Engineer: How does a small protein grip a surface where greasy side chains sit among charged ones, covering the first kind without stranding the second? The target is a glutaredoxin family protein from the Bacteroidota/Chlorobiota group, and the design is a 72-residue minibinder.

Target sequence: MFARFFRRRAKPAITMIFLSKEDCHLCDVALEAVEQARRKYPFNLEIIKIQQGDEWWERYWDKIPVGLIDGAMIFKYRIEAEELVRKVKSRSQNLTS

Starting binder: MSQEEIERRLVGFPKGAARIVRVLALGEDPNDDDPDPSPGPTREWALENLPVLRRMNPEVAARAEAIIAAAQ

Here is the predicted structure of the unmutated complex.
């Protein structure tokens, strides 16, 4: 029970921050791909709608939609579900090695 | 209009505005600085972001639109 967490190196829970903004069709398309990827390879998702004046805006407004894991940009502009699964798997393995 | 002439007109532009102009005038952003071989921004992306640029910085947006119009 508790010991099963230690037989394999415990993987940290992967959380993607998905940056979107108001009136963004490309964000809707990318989010569908992200949810499809999550069904194939579960990871946590936090969606942030950025607005001019917040700390995310200056860095990311011209790259939205953006997916971040641990502050690293996993994708910008668009993403396909299969590509995202591959990227998240690779990231998870690197975090545990 | 040539890529060289467009780049000359973009000297001093904020990066996001320049990216929009390059995509709409050249069909791509050859100066995309993403080290990942992900696809670059599309025309659809640029068209969605032009209104954003207008709200952020109307003067830069007007200059950007003038370059785009001249390239057509």
């Amino acid at each position: 029970m508790f010991a099963r967490f230690f037989r394999r190196r415990a993987k940290p829970a992967i959380t993607m921050i998905f940056l979107s903004k108001e009136d963004c069709h490309l964000c809707d398309v990318a989010l569908e791909a992200v949810e499809q990827a999550r069904r194939k390879y579960p990871f946590n998702l936090e969606i942030i709608k950025i607005q001019q004046g917040d700390e995310w805006w200056e860095r990311y407004w011209d790259k939205i939609p953006v997916g971040l894991i641990d502050g690293a940009m996993i994708f910008k502009y668009r993403i396909e579900a299969e590509e995202l699964v591959r990227k998240v798997k690779s990231r998870s393995q690197n975090l545990t090695s | 209009m040539s890529q060289e002439e467009i780049e000359r007109r973009l000297v001093g532009f904020p990066k996001g505005a320049a990216r929009i102009v390059r995509v709409l005038a050249l069909g791509e952003d050859p100066n995309d600085d993403d080290p990942d071989p992900s696809p670059g921004p599309t025309r659809e992306w640029a068209l969605e972001n032009l209104p954003v640029l207008r709200r952020m910085n109307p003067e830069v947006a007007a200059r950007a639109e003038a370059i785009i119009a001249a390239a057509q």

Analyst: All structures and binding outcomes here are computed, not measured. The binder's second and third helices face the target's Leu26, Trp57, Trp61 and Asp62, while the acidic loop between them runs past its Lys76, Tyr77 and Arg78. Each variant is compared with the incumbent, the leading design at that point.

Engineer: Would G40E be expected to raise or lower binding?

Analyst: Lower it, most likely. Glutamate keeps the backbone hydrogen bond that the binder's Gly40 makes to the target's Arg78, but adds no salt bridge. The contacts don't explain the loss, though the loop may need glycine's flexibility.

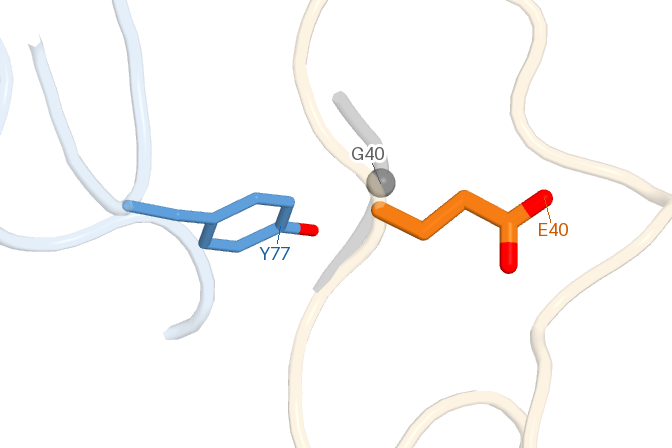
G40E near the target's Tyr77, with the old residue in gray, the new in orange and target residues in blue. Here and below, any dashes link polar atoms that lie close in one sampled model; the text goes by what most predictions agree on, which may be fewer bonds.

Engineer: What would you expect P41W+E48Y to do to binding strength?

Analyst: Probably weaken it. The binder's loop residue 41 leaves the target's Tyr77 for Lys63 and Lys76. In the third helix, Tyr48 only grazes the target, giving up glutamate's hydrogen bonds to the backbone of His25 and Leu26. The salt bridge from the binder's Asp32 to the target's Lys76 also goes. Either bulky ring could be responsible.

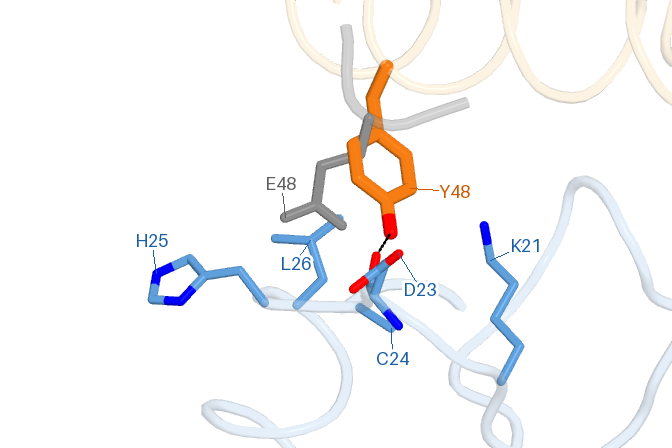
E48Y beside the target's Lys21, Asp23, Cys24, His25 and Leu26.

Engineer: Would D33E+L53N be predicted to mature affinity?

Analyst: No, it is predicted to erode affinity. The binder's loop residue 33 has no lasting contact either way. In the third helix, Leu53 rests against the target's Trp61, which asparagine hardly reaches, and the binder's Ile20 loses that ring too. Poorer hydrophobic cover is a plausible cause, though the mutations aren't separated.

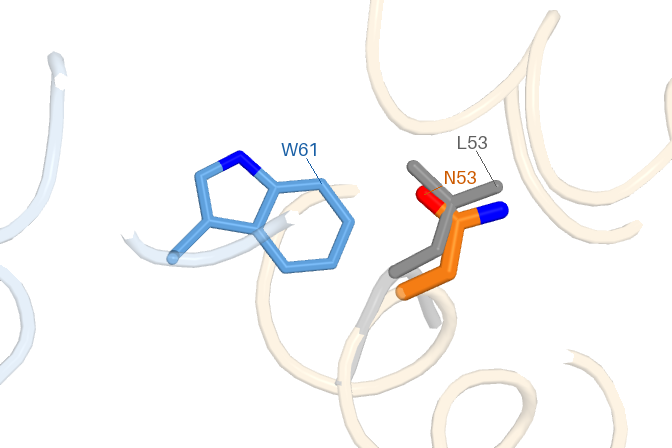
L53N beside the target's Trp61.

Engineer: Does P39E+T42D make the binder less effective?

Analyst: Yes, much less, by prediction. In the binder's loop, Asp42 gains a salt bridge to the target's Arg78, which threonine only brushed, but Glu39 loses proline's packing against that arginine. More acid may disturb an already acidic loop. Whichever mutation is responsible, the new ion pair doesn't compensate.

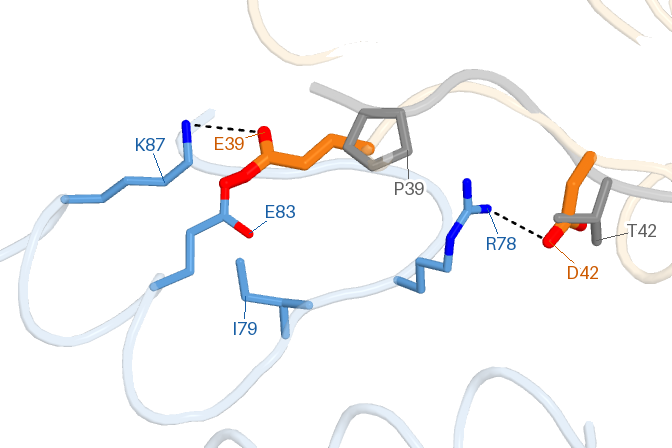
P39E+T42D near the target's Arg78, Ile79, Glu83 and Lys87.

Engineer: Is T42S favourable or unfavourable for predicted binding?

Analyst: Neither; it looks neutral in the prediction. Serine, like threonine, just skims the target's Arg78. The binder's Pro39 slips off that arginine at no apparent cost, and the mutation isn't kept.

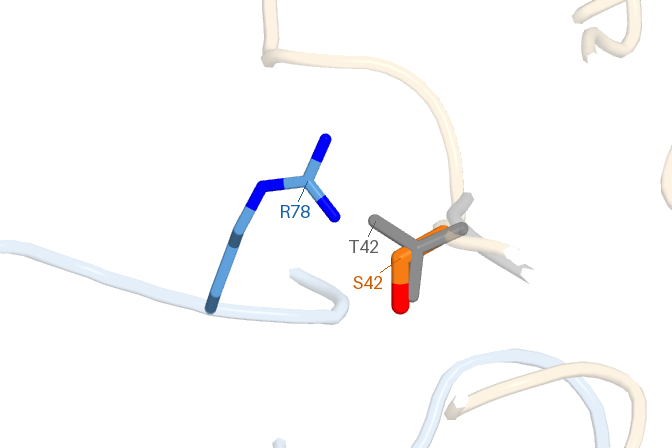
T42S beside the target's Arg78.

Engineer: Does E48M+R55H reduce computed affinity?

Analyst: No, predicted affinity seems steady. The binder's Met48 trades glutamate's hydrogen bonds for packing against the target's Cys24 and Leu26, while residue 55, along the same helix, stays marginal to the target's Gln52. The binder's Arg19 and Trp45 gain hydrogen bonds to the target's backbone. These gains may offset the loss, but the incumbent stands.

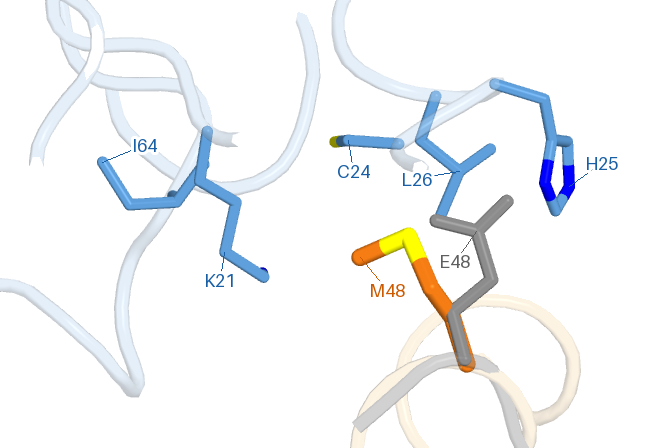
E48M among the target's Lys21, Cys24, His25, Leu26 and Ile64.

Engineer: Relative to the incumbent, would M56L be predicted to raise or lower binding?

Analyst: Lower it sharply, most likely. At this third-helix position, both side chains touch the target's Gln52, Trp57 and Trp61, so those contacts don't explain the drop. The binder's Ile20 does lose Trp61, hinting that branched leucine fits the cluster less well than flexible methionine.

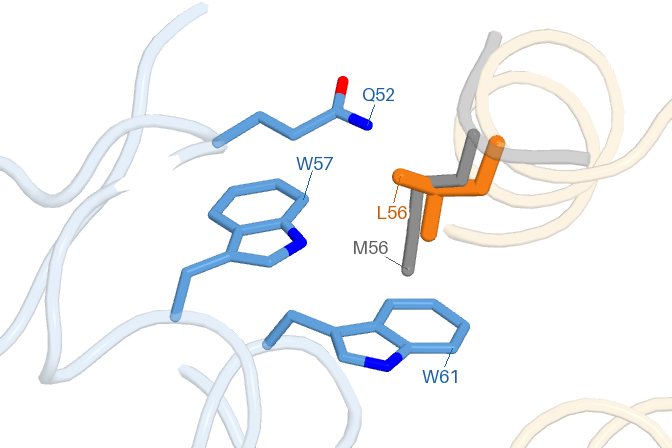
M56L against the target's Gln52, Trp57 and Trp61.

Engineer: What, if anything, would you expect R19H to do to binding?

Analyst: Probably weaken it. From the binder's second helix, Arg19 forms a salt bridge with the target's Asp62 and a hydrogen bond to its Tyr77. Histidine makes neither, presumably because it is shorter and mostly uncharged.

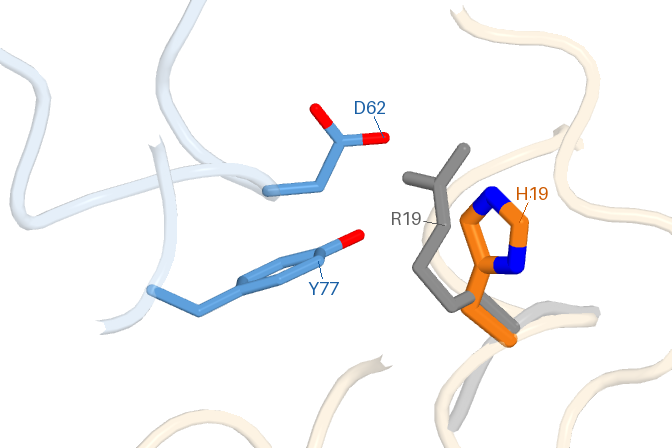
R19H near the target's Asp62 and Tyr77.

Engineer: Would D36E be expected to mature affinity?

Analyst: No, computed affinity stays flat. Either acid in the binder's loop pairs with the target's Lys87, so that salt bridge seems to tolerate the extra methylene. Asp36 stays.

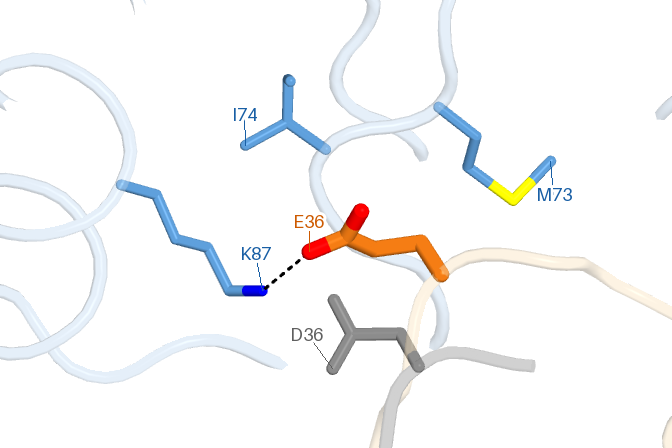
D36E near the target's Met73, Ile74 and Lys87.

Engineer: Does I20R leave the binder less effective?

Analyst: Yes, it is predicted to be far less effective. Ile20, in the binder's second helix, lies against the target's Trp61. With arginine, the complex can't be modelled reliably, so its contacts are unknown. A long, charged side chain probably suits this greasy spot poorly.

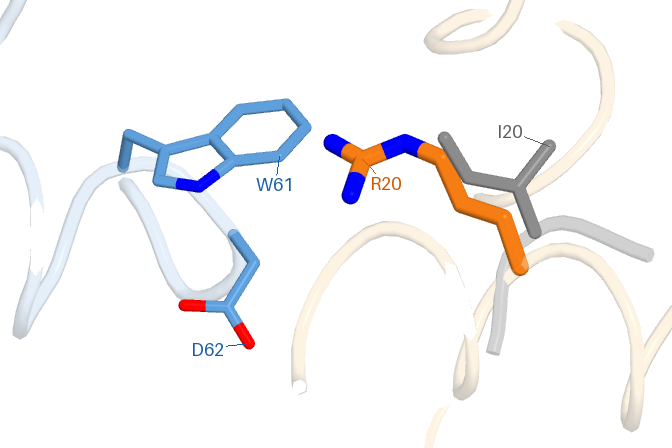
I20R near the target's Trp61 and Asp62.

Engineer: Is G16M+D34E favourable or unfavourable?

Analyst: Strongly unfavourable, by prediction. The binder's Gly16, in the second helix, sits at the edge of the target's Trp61 and Asp62, and Asp34 in the loop leans on the target's Lys76. The variant has no trustworthy binding geometry. Methionine may crowd a space that glycine leaves open, but the longer acid can't be ruled out.

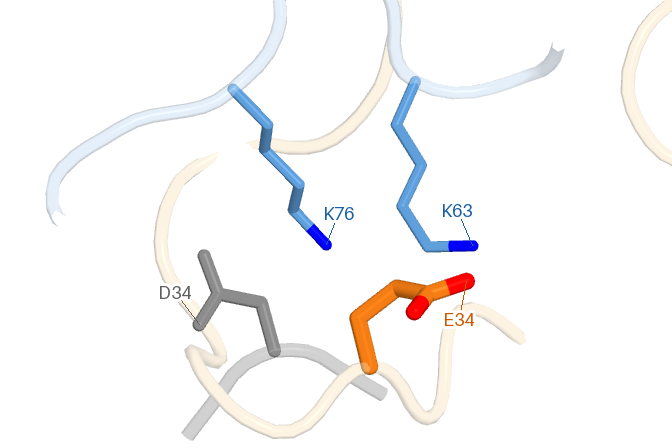
D34E near the target's Lys63 and Lys76.

Engineer: Does L53R reduce modelled affinity?

Analyst: Yes, predicted affinity seems to fall steeply. Arginine replaces a leucine touching the target's Trp61, and the binder's placement becomes uncertain. Together with the asparagine variant, this suggests that position 53 prefers a nonpolar side chain, whether for the interface or for the binder's own fold.

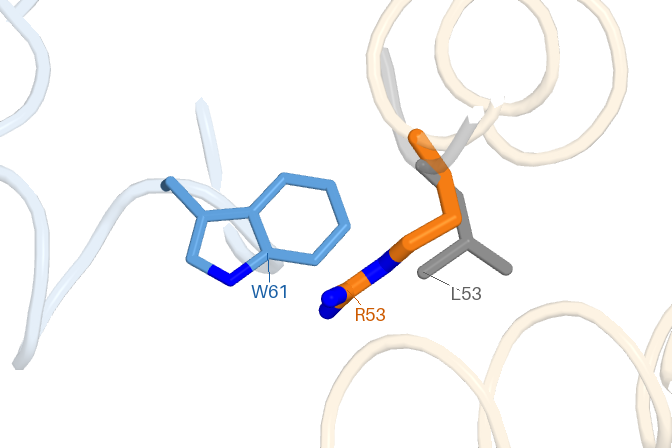
L53R near the target's Trp61.

Engineer: Would W45K be expected to raise or lower binding?

Analyst: Lower it greatly, most likely. Trp45, in the binder's third helix, spans the target's Leu26, Asp62 and Tyr77. Lysine yields no dependable model of the complex. Although it could in principle pair with the aspartate, its thin chain presumably can't replace the broad indole ring.

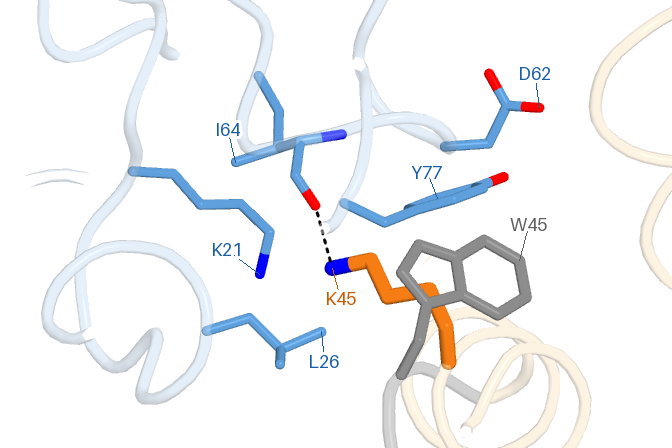
W45K among the target's Lys21, Leu26, Asp62, Ile64 and Tyr77.

Engineer: What would you expect from E44Q?

Analyst: Probably no real change in predicted binding. Glutamine rests on the target's Leu26 as glutamate does, so this third-helix position seems not to need a charge. The binder's Glu48 loses its hydrogen bond to the target's His25 backbone without evident penalty. The incumbent remains.

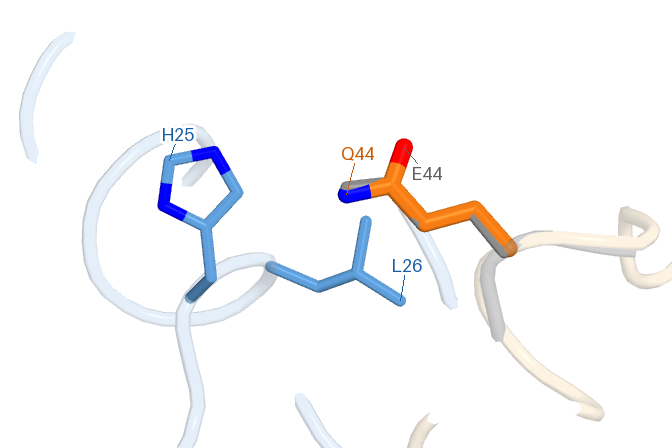
E44Q beside the target's His25 and Leu26.

Engineer: Is Q72S predicted to be an affinity-maturing change?

Analyst: No, modelled affinity stays flat. This is the binder's C-terminal residue, and neither side chain holds any contact with the target. The mutation isn't adopted.

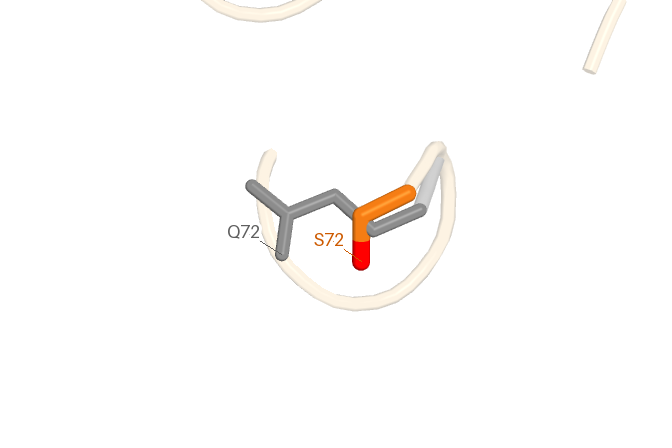
Q72S, with no target residue close enough to draw.

Engineer: Does E48K render the binder less effective?

Analyst: Yes, the prediction is much worse. The binder's Glu48 engages the target's His25 and Leu26, including their backbone, whereas lysine makes no persistent contact. Those residues lie near the start of a helix, where backbone NH groups tend to welcome an acid and disfavour a cation. Since the methionine variant holds level, charge reversal may matter more than losing the hydrogen bonds.

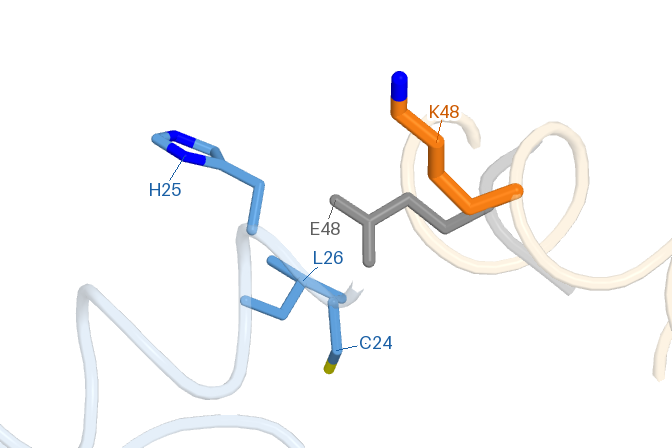
E48K near the target's Cys24, His25 and Leu26.

Engineer: Is P37V+P39A favourable or unfavourable?

Analyst: Favourable, by prediction. The binder's Pro37 has no stable contact, but valine settles against Met73, Phe75 and Lys76 on a target strand. Ala39 largely gives up proline's hold on the target's Arg78. The binder's Asp33 gains a salt bridge to the target's Lys63, and Asp34 now touches Lys63 and Met73. Meanwhile the binder's Asp36 and Leu53 lose the target's Lys87 and Trp61, respectively. Removing the prolines may let the loop fit better, though neither mutation can be credited alone. This variant becomes the incumbent.

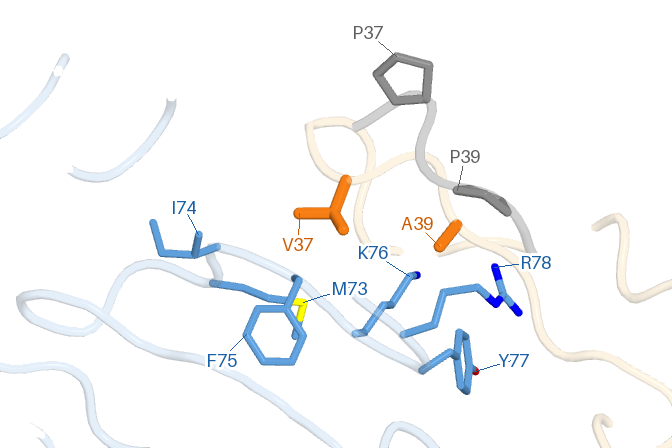
P37V+P39A along the target's Met73 through Arg78, with the old binder laid onto the new pose.

Engineer: On this incumbent, does T42S reduce computed affinity?

Analyst: No, predicted affinity seems to increase, and the mutation is kept. Both side chains only skim the target's Arg78, so the contacts offer no explanation. The same mutation looks neutral in the starting design, which suggests that its effect depends on the surrounding loop.

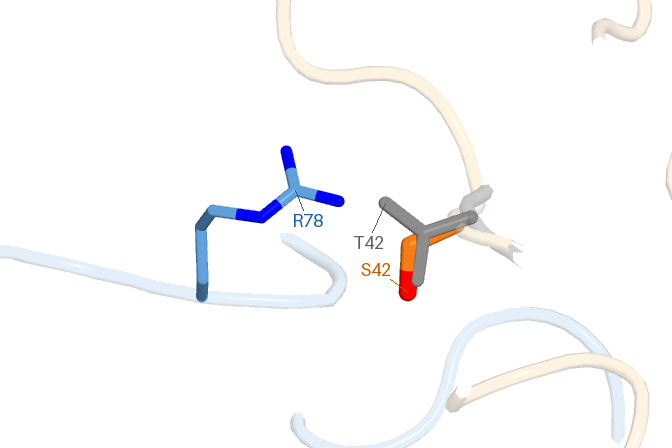
T42S next to the target's Arg78.

Engineer: Which design comes out best overall?

Analyst: The one carrying P37V+P39A+T42S. It is predicted to bind far better than the start, with a confidently modelled interface.

Final binder: MSQEEIERRLVGFPKGAARIVRVLALGEDPNDDDPDVSAGPSREWALENLPVLRRMNPEVAARAEAIIAAAQ

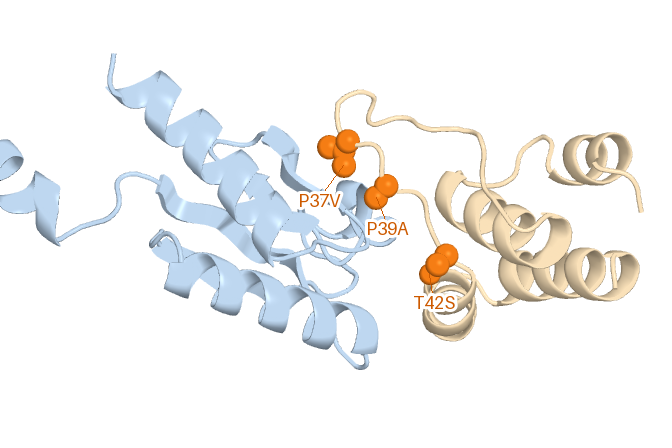
The final complex, with the target in pale blue, the binder in pale orange and the side chains that differ from the start as orange spheres.

Engineer: What does this target want from a binder?

Analyst: The predictions favour nonpolar cover for the target's Trp57 and Trp61, supplied by the binder's Ile20, Val52 and Met56, with Leu53 kept nearby. They favour a broad aromatic at binder position 45, across the target's Leu26 and Tyr77, and arginine at 19 to pair with the target's Asp62. Binder position 48 takes glutamate, or apparently methionine, beside the target's Leu26.

In the binder's loop, the favoured combination is Val37 against the target's Met73 and Phe75, small residues at 39 and 42, and glycine at 40, with the aspartates at 32 to 34 meeting the target's Lys63 and Lys76.

The predictions argue against positive charge at binder positions 20, 45, 48 and 53, histidine at 19, leucine at 56 and extra acids around 39 to 42. Bulky residues at 16, 41 and 48 are also suspect, although each appears only alongside another mutation.